Side-chain swaps in a minibinder against Eimeriorina peptidyl-tRNA hydrolase

Target sequence: MVLCVRNDVGMGKGKMAAQCSHAALGAYRRARDAQEAVKAAARRGTGSSTLPPEKLEFYEKLSMWLDIWEEAGEAKIAVKLPDAEAGLAVIKAAMLEGINVFCVRDAGRTQVPRGTMTAIAVGPAPISRINKVTGHLKLL

Starting binder sequence: GRRRFASAVDLALFIVEVYMEANGGTPLISERLFEAIERFAKRIFAEGRSDVDLDEIARGMAPQLSPDEYERFKAVLERQ

Predicted structure:
Amino acid sequence: MVLCVRNDVGMGKGKMAAQCSHAALGAYRRARDAQEAVKAAARRGTGSSTLPPEKLEFYEKLSMWLDIWEEAGEAKIAVKLPDAEAGLAVIKAAMLEGINVFCVRDAGRTQVPRGTMTAIAVGPAPISRINKVTGHLKLL
Amino acid sequence: GRRRFASAVDLALFIVEVYMEANGGTPLISERLFEAIERFAKRIFAEGRSDVDLDEIARGMAPQLSPDEYERFKAVLERQ
């Protein structure tokens, strides 16, 4: 999992740590919800279409990647987002790679408009796929 | 209500996130739709504006979404 955090919005170290924590928890909850949806579909033993096929495929991959990531120790790396444009590019690239992405917005503790994106979690997913999305960003 | 955005990029980010939440938080959005969102946001700021009514966002996205997608999108948007 890679945590991308804005370093252009005046956040101190404690605030950045809190935003990274929100991003990691948010991405984890979505991956867990996807895994539970896959388990529920399997228990019914039907091809009944509570989920579109593309969404089920995404959830199945994410569920598998969640298990691998948890078994491997839940590794997290923090990187810098220099501006909002870099954040939008991360989201677009994650979509092209089929990778889970979770965005954190500030509740108004920055000098930017309320709802400004402050952090993005990418994954869990294979490192090789995550590197295509975030490998150009500098370590926090 | 009206919302103020610092840039076209911030407006585009907001719309993409509302769409993703309306689809269970998945990054399953077509490149065509993503680019349409970017164009909408750029047009708003090209008109010299920095604020947008939530109803205006809903109307701007309506041509890009199926009826079911639009209703989910609008519901999430109204909770913002």

The target is peptidyl-tRNA hydrolase from Eimeriorina, possibly a single domain of it, and the binder has 80 residues. The site combines a hydrophobic surface, including target Phe58, Leu88, Met95 and Met117, with the positive charges of target Lys55, Lys92 and Arg105. At the start, the binder's first helix lies against target Leu88, Met117 and Arg105, the following loop meets target Lys55, Phe58, Tyr59 and Met95, and the second helix covers target Leu88, Lys92 and Met95.

All structures and outcomes here come from computation, not from experiment. Each round applies one or more swaps to the best design so far, called the parent.

Round 1. Swapping alanine 6 to valine and leucine 28 to asparagine moves predicted binding downward. Both are loop residues. Binder Ala6 rests against target Pro113, whereas Val6 finds no lasting partner. Binder Leu28 lies against target Lys55 and Phe58, whereas Asn28 only grazes target Glu54. A polar amide is plausibly a poorer neighbour for an aromatic ring than leucine is, but either swap could cause the decline. Neither is kept.

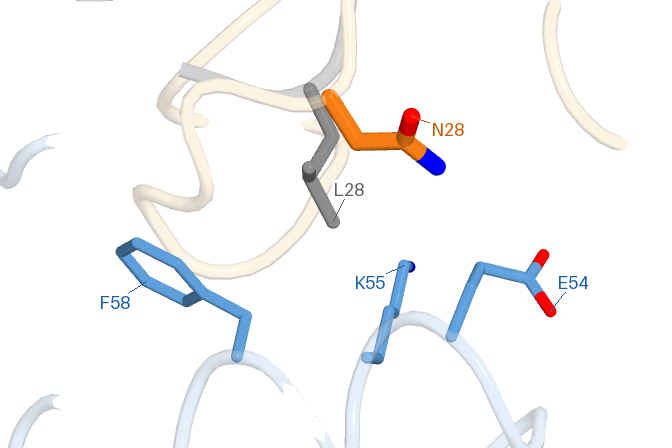
Leucine 28 to asparagine, with the old side chain in gray, the new one in orange, and target Glu54, Lys55 and Phe58 in blue. Each close-up shows one of several predicted models, with close polar atoms joined by dashes; the description keeps to bonds found in a majority of the models.

Round 2. With leucine 13 to isoleucine in place, the target is predicted to be engaged better than by the parent. This first-helix position keeps its contacts with target Leu88 and Met117, gives up a backbone hydrogen bond to target Arg105, and now reaches target Ile91. Binder Val16 and Met20 gain contact with target Met95 and Val101, respectively. In the loop, backbone hydrogen bonds to target Lys55 and Arg30 give way to one between binder Gly24 and target Tyr59. The new shape appears to seat the helix more fully on the hydrophobic surface. Ile13 is carried forward.

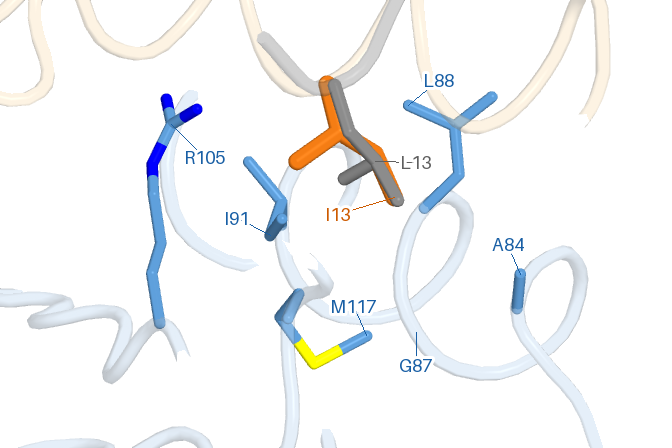
Leucine 13 to isoleucine, among target Ala84, Gly87, Leu88, Ile91, Arg105 and Met117.

Round 3. Against the parent, the pairing of glycine 24 to aspartate and threonine 26 to valine likely wins on predicted binding. In the binder loop, Asp24 forms a salt bridge with target Lys55 in place of the glycine's backbone hydrogen bond to target Tyr59. Binder Val26 meets target Lys55, Phe58 and Tyr59 as threonine does, but offers these rings a methyl group instead of a hydroxyl. Target Lys55 also parts from binder Leu28 and from the like-charged binder Arg72. Better charge pairing and a more hydrophobic contact may each help, though their shares cannot be separated. Both swaps join the parent.

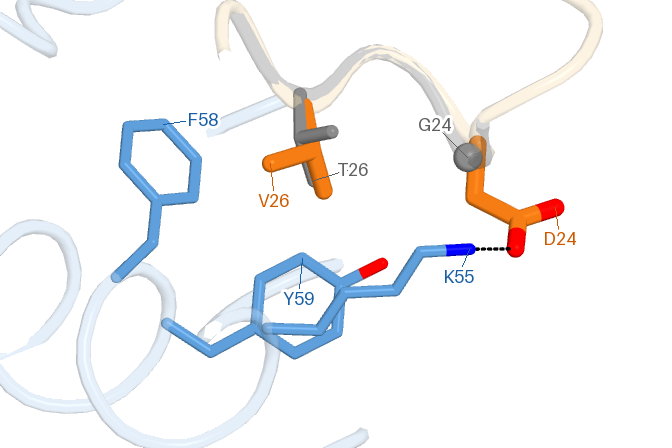
Glycine 24 to aspartate and threonine 26 to valine, beside target Lys55, Phe58 and Tyr59.

Round 4. Swapping alanine 41 to arginine sends predicted binding sharply downward. Binder Ala41, in the second helix, has no persistent contact with the target, while Arg41 forms a salt bridge with target Glu85. Along the same helix, however, binder Glu35 and Glu38 lose their salt bridges to target Lys92, and binder Glu31 leaves target Leu96. The new ion pair seems to come at the expense of a more valuable arrangement. The parent stands.

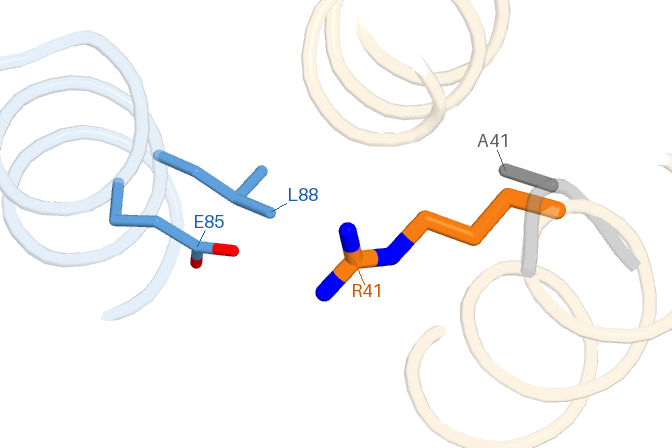
Alanine 41 to arginine, near target Glu85 and Leu88.

Round 5. With methionine 20 to asparagine and proline 27 to glutamine in place, modelled engagement of the target is worse than the parent's. Binder Met20, in the first helix, lies against target Met95 and Val101, while the shorter Asn20 only brushes Met95. Binder Pro27 sits against target Phe58, Met95, Gly98 and Ile99. Gln27 keeps Phe58 and Met95 but trades the others for target Val101, with a hydrogen bond to its backbone. Elsewhere, binder Ile13 loses target Leu88, and binder Asp10 gains hydrogen bonds to target Arg105 and Met117. The added polar bonds apparently do not repay the disturbed hydrophobic fit. Both swaps are dropped.

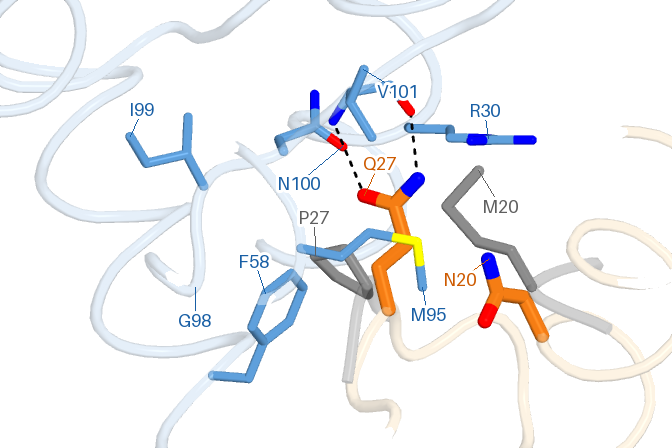
Methionine 20 to asparagine and proline 27 to glutamine, with target residues including Phe58, Met95, Gly98, Ile99 and Val101.

Round 6. Against the parent, aspartate 51 to asparagine likely ties on computed binding. The position lies in a binder strand, where neither residue holds a contact with the target, which probably explains why its charge matters little. Binder Arg3 is no longer close to target Arg114, without evident benefit. The parent keeps Asp51.

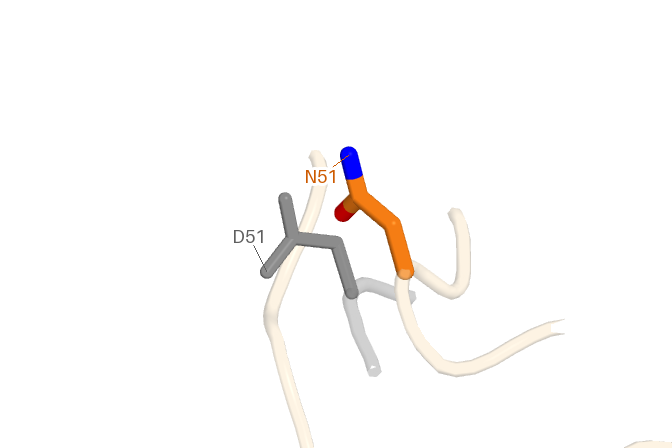
Aspartate 51 to asparagine, with no target residue near enough to be drawn.

Round 7. Swapping aspartate 10 to lysine and glutamate 38 to lysine shifts predicted binding far downward. In the first helix, binder Asp10 skims target Arg6, Ala84 and Met117, and Lys10 settles against Ala84. In the second, binder Glu38 touches target Leu88 and forms a salt bridge with target Lys92, and Lys38 does neither. Binder Glu31 pairs with that lysine instead, without rescuing the design. Turning acids into bases near positive target residues is a likely cause, although neither reversal is tested alone. The parent is unchanged.

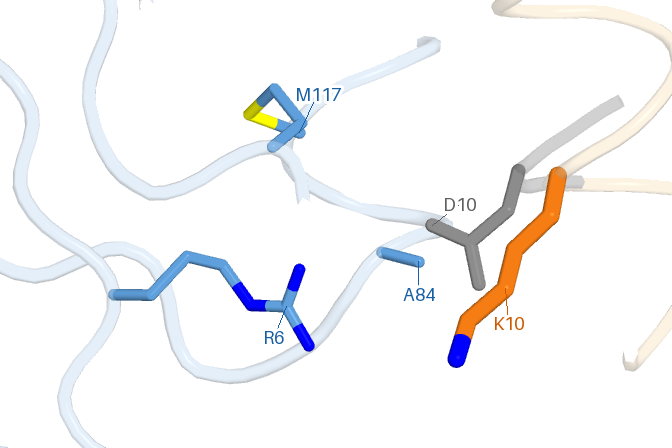
Aspartate 10 to lysine, near target Arg6, Ala84 and Met117.

Round 8. With alanine 12 to phenylalanine in place, the target is expected to be engaged far worse than by the parent. Either side chain contacts target Leu88 from the first helix, so the ring adds no new partner. Meanwhile binder Glu35 and Glu38 lose target Lys92, and binder Glu31 loses target Leu96, as in round 4. The ring may be too large for this space and so displace the second helix. The binder keeps Ala12.

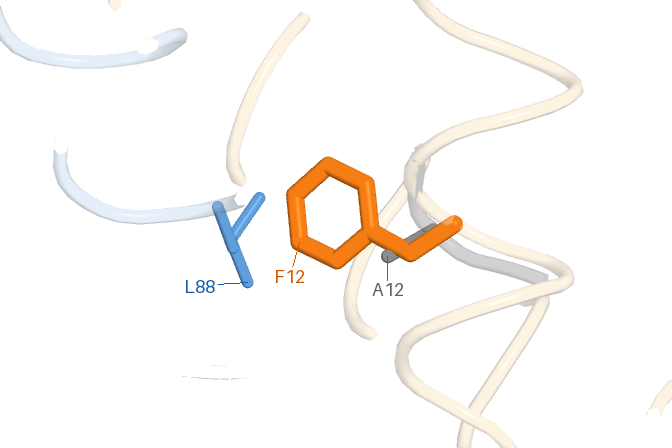
Alanine 12 to phenylalanine, beside target Leu88.

Round 9. Against the parent, glutamate 31 to alanine is a likely tie in predicted binding. Binder Glu31, in the second helix, leans on target Leu96, which Ala31 scarcely reaches. Binder Asn23 gains a hydrogen bond to target Lys55. Either the lost contact is worth little, as might be expected of an acid against a leucine, or the new bond offsets it. The swap is not adopted.

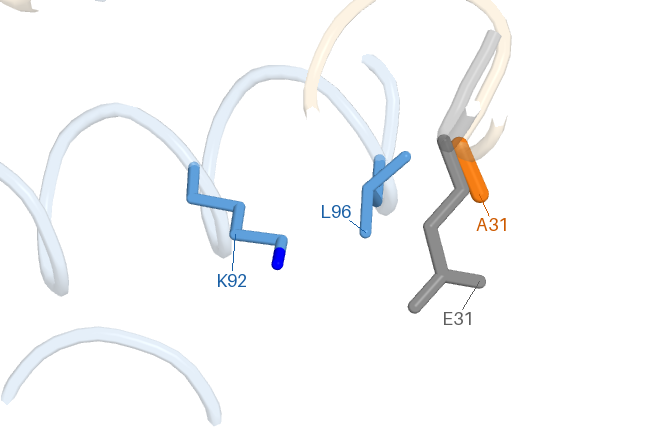
Glutamate 31 to alanine, near target Lys92 and Leu96.

Round 10. Swapping isoleucine 13 to methionine leaves predicted binding about level. Binder Met13 meets target Leu88, Ile91 and Met117, just as Ile13 does. Since methionine is unbranched, the gain in round 2 probably does not depend on isoleucine's branching as such. What these side chains share, and the original leucine lacks, is contact with target Ile91. The parent retains Ile13.

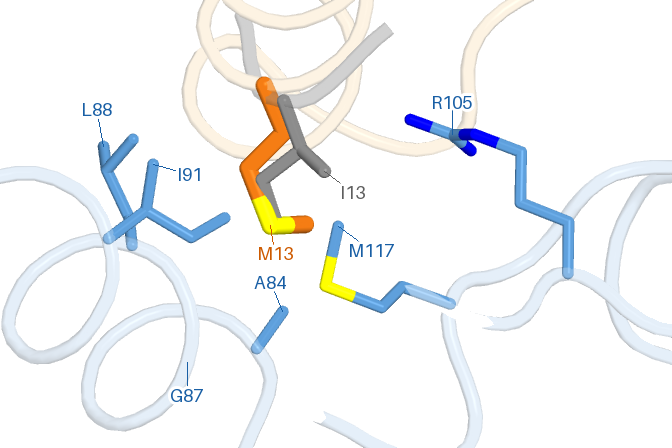
Isoleucine 13 to methionine, with target residues including Leu88, Ile91 and Met117.

Round 11. With glutamate 17 to isoleucine and proline 27 to tyrosine in place, computed engagement is worse than the parent's. In the first helix, binder Ile17 still lies against target Cys103 and Arg105 but cannot form the glutamate's salt bridge, and binder Glu21 pairs with the arginine instead. Binder Tyr27 loses the proline's seat on target Phe58, Met95, Gly98 and Ile99 and finds no other. The first helix also sheds contacts with target Leu88, Ile91 and Met95. Losing the compact, rigid proline may unsettle the interface, but its effect is not isolated. Neither swap is kept.

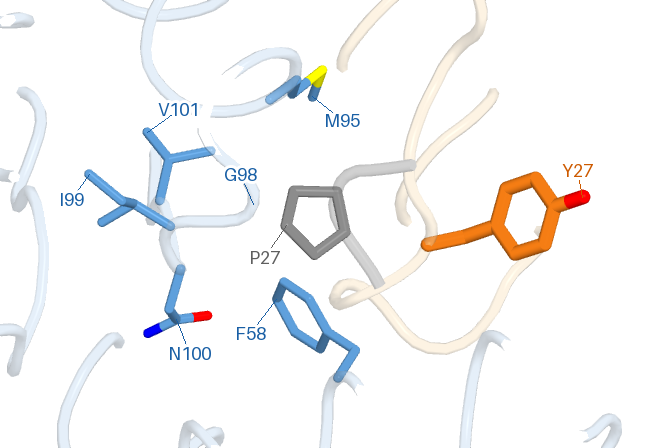
Proline 27 to tyrosine, with target Phe58, Met95 and Gly98 through Val101.

Round 12. Against the parent, isoleucine 29 to phenylalanine likely loses on predicted binding. Either residue reaches target Met95 from the binder loop. With the ring present, binder Ala12 leaves target Leu88, and binder Glu35 and Glu38 no longer pair with target Lys92. New hydrogen bonds from binder Asn23 and Asp24 do not compensate. Added bulk again appears to disturb neighbouring contacts. The binder keeps Ile29.

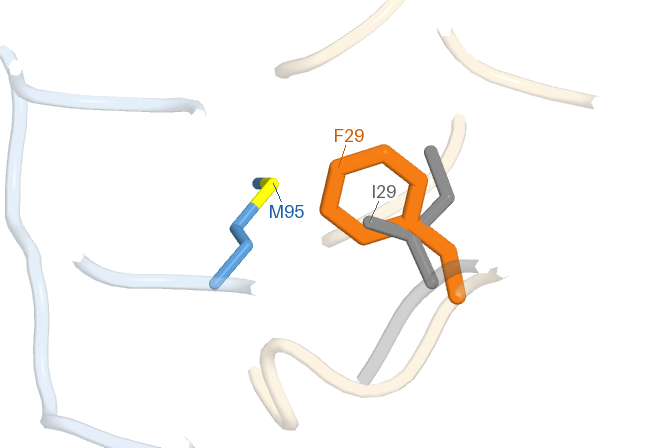
Isoleucine 29 to phenylalanine, beside target Met95.

Round 13. Swapping aspartate 10 to asparagine and valine 16 to alanine moves predicted binding upward. Binder Asn10 remains peripheral, lightly touching target Ala84 and Arg105. Binder Val16 rests on target Met95, whereas Ala16 only grazes it and target Ile91. Binder Asn23 gains a hydrogen bond to target Lys55, but binder Arg72 returns near that lysine, and binder Glu35 loses its salt bridge to target Lys92. These contacts do not readily explain the improvement, and neither swap can be credited alone. Both are carried forward.

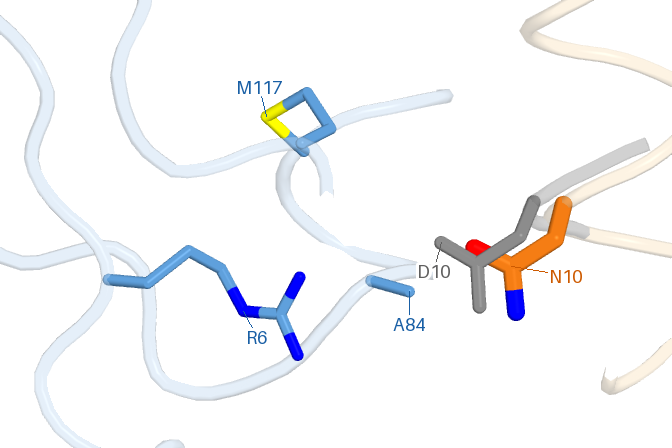
Aspartate 10 to asparagine, near target Arg6, Ala84 and Met117.

Round 14. With asparagine 10 to tyrosine and glycine 25 to isoleucine in place, predicted engagement falls far below the parent's. Binder Tyr10 makes firmer contact than the asparagine, hydrogen bonding to target Arg6 and lying against target Ala84 and Thr116. In the loop, binder Ile25 loses the glycine's faint contact with target Arg30, and binder Asn23 loses its bond to target Lys55. Such small losses hardly account for so large a drop. Glycine may permit a loop conformation that isoleucine resists, though the tyrosine could also be responsible. The parent stands.

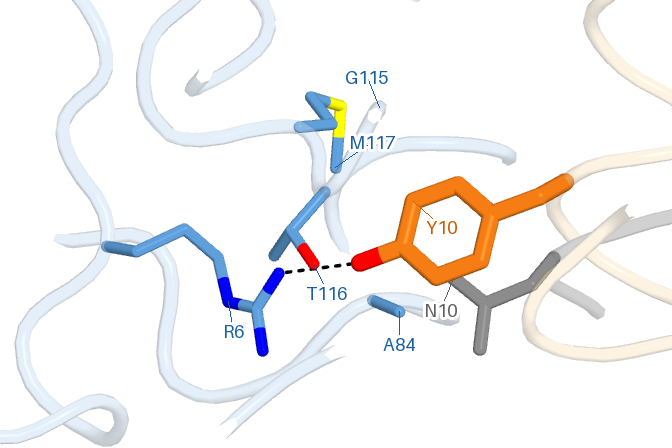
Asparagine 10 to tyrosine, with target Arg6, Ala84, Gly115, Thr116 and Met117.

Round 15. Against the parent, glutamate 17 to lysine together with leucine 28 to tyrosine likely ties on modelled binding. Binder Glu17 contacts target Cys103 and pairs with target Arg105, whereas Lys17 sets a like charge beside that arginine. Binder Leu28 now rests only on target Glu54, while Tyr28 also reaches target Phe58 and Gly98. The broader aromatic contact may cancel an electrostatic penalty, or both effects may be small. Neither swap is adopted.

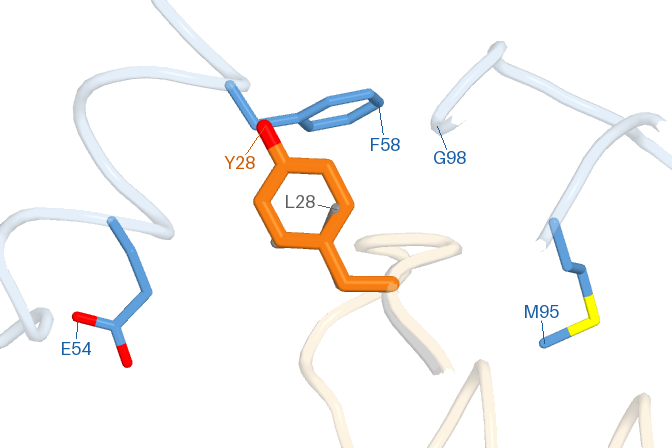
Leucine 28 to tyrosine, with target Glu54, Phe58, Met95 and Gly98.

Round 16. Swapping glycine 25 to glutamine and proline 27 to tyrosine drives predicted binding steeply downward. Binder Gln25 lies against target Arg30 and hydrogen bonds to it, where glycine only brushes it. Binder Tyr27 keeps target Phe58 and reaches target Val101, but gives up the proline's contacts with target Met95, Gly98 and Ile99. Binder Asn23 and Glu31 lose target Lys55 and Leu96, respectively. Glycine and proline both have unusual backbone preferences, so replacing them plausibly alters the shape of the loop. Both swaps are dropped.

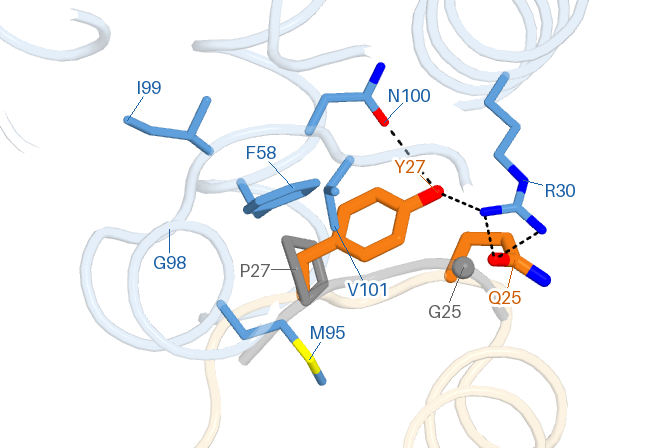
Glycine 25 to glutamine and proline 27 to tyrosine, with target residues including Arg30, Phe58, Met95 and Val101.

The best design is the one from round 13, which is predicted to bind far better than the starting binder. It carries aspartate 10 to asparagine, leucine 13 to isoleucine, valine 16 to alanine, glycine 24 to aspartate and threonine 26 to valine.

Final binder sequence: GRRRFASAVNLAIFIAEVYMEANDGVPLISERLFEAIERFAKRIFAEGRSDVDLDEIARGMAPQLSPDEYERFKAVLERQ

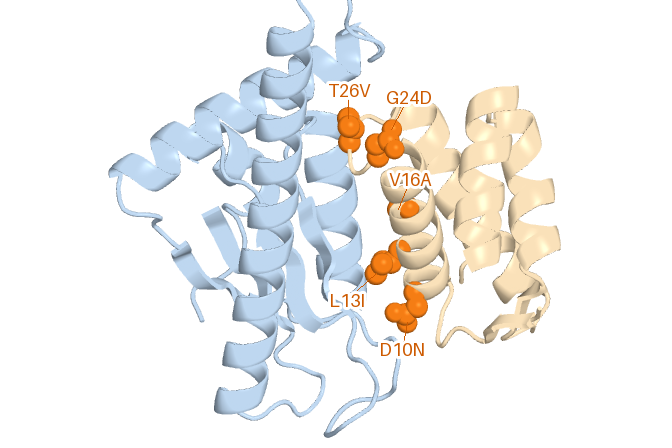
The whole final complex, with the target in pale blue, the binder in pale orange and the side chains that differ from the start as orange spheres.

For this target, the predictions favor a closely fitted hydrophobic face with acidic partners for the nearby lysines. Binder Val9, Ala12, Ile13, Met20, Ile29 and Phe34 cover the surface around target Leu88, Ile91, Met95 and Val101, although binder positions 9 and 34 are never varied. Binder position 13 does best with isoleucine or methionine, which reach target Ile91. Alanine is preferred to phenylalanine at binder position 12, as is isoleucine at 29. Binder Asn10 and Ala16 are favored as a pair.

In the binder loop, the predictions favor Asp24 facing target Lys55, together with Val26 against target Phe58 and Tyr59. They also favor retaining binder Gly25 and Pro27, since every design replacing either fares worse, though always with a second swap present. In the second helix, binder Glu38 appears to be the important partner for target Lys92: predicted binding falls whenever that salt bridge disappears, whereas the one from binder Glu35 can be spared. The evidence for needing an acid at binder position 17, opposite target Arg105, is weaker. The changes to avoid are extra bulk at binder positions 12 and 29, arginine at 41, lysines at 10 and 38 together, and new polar contacts gained at the cost of the existing fit.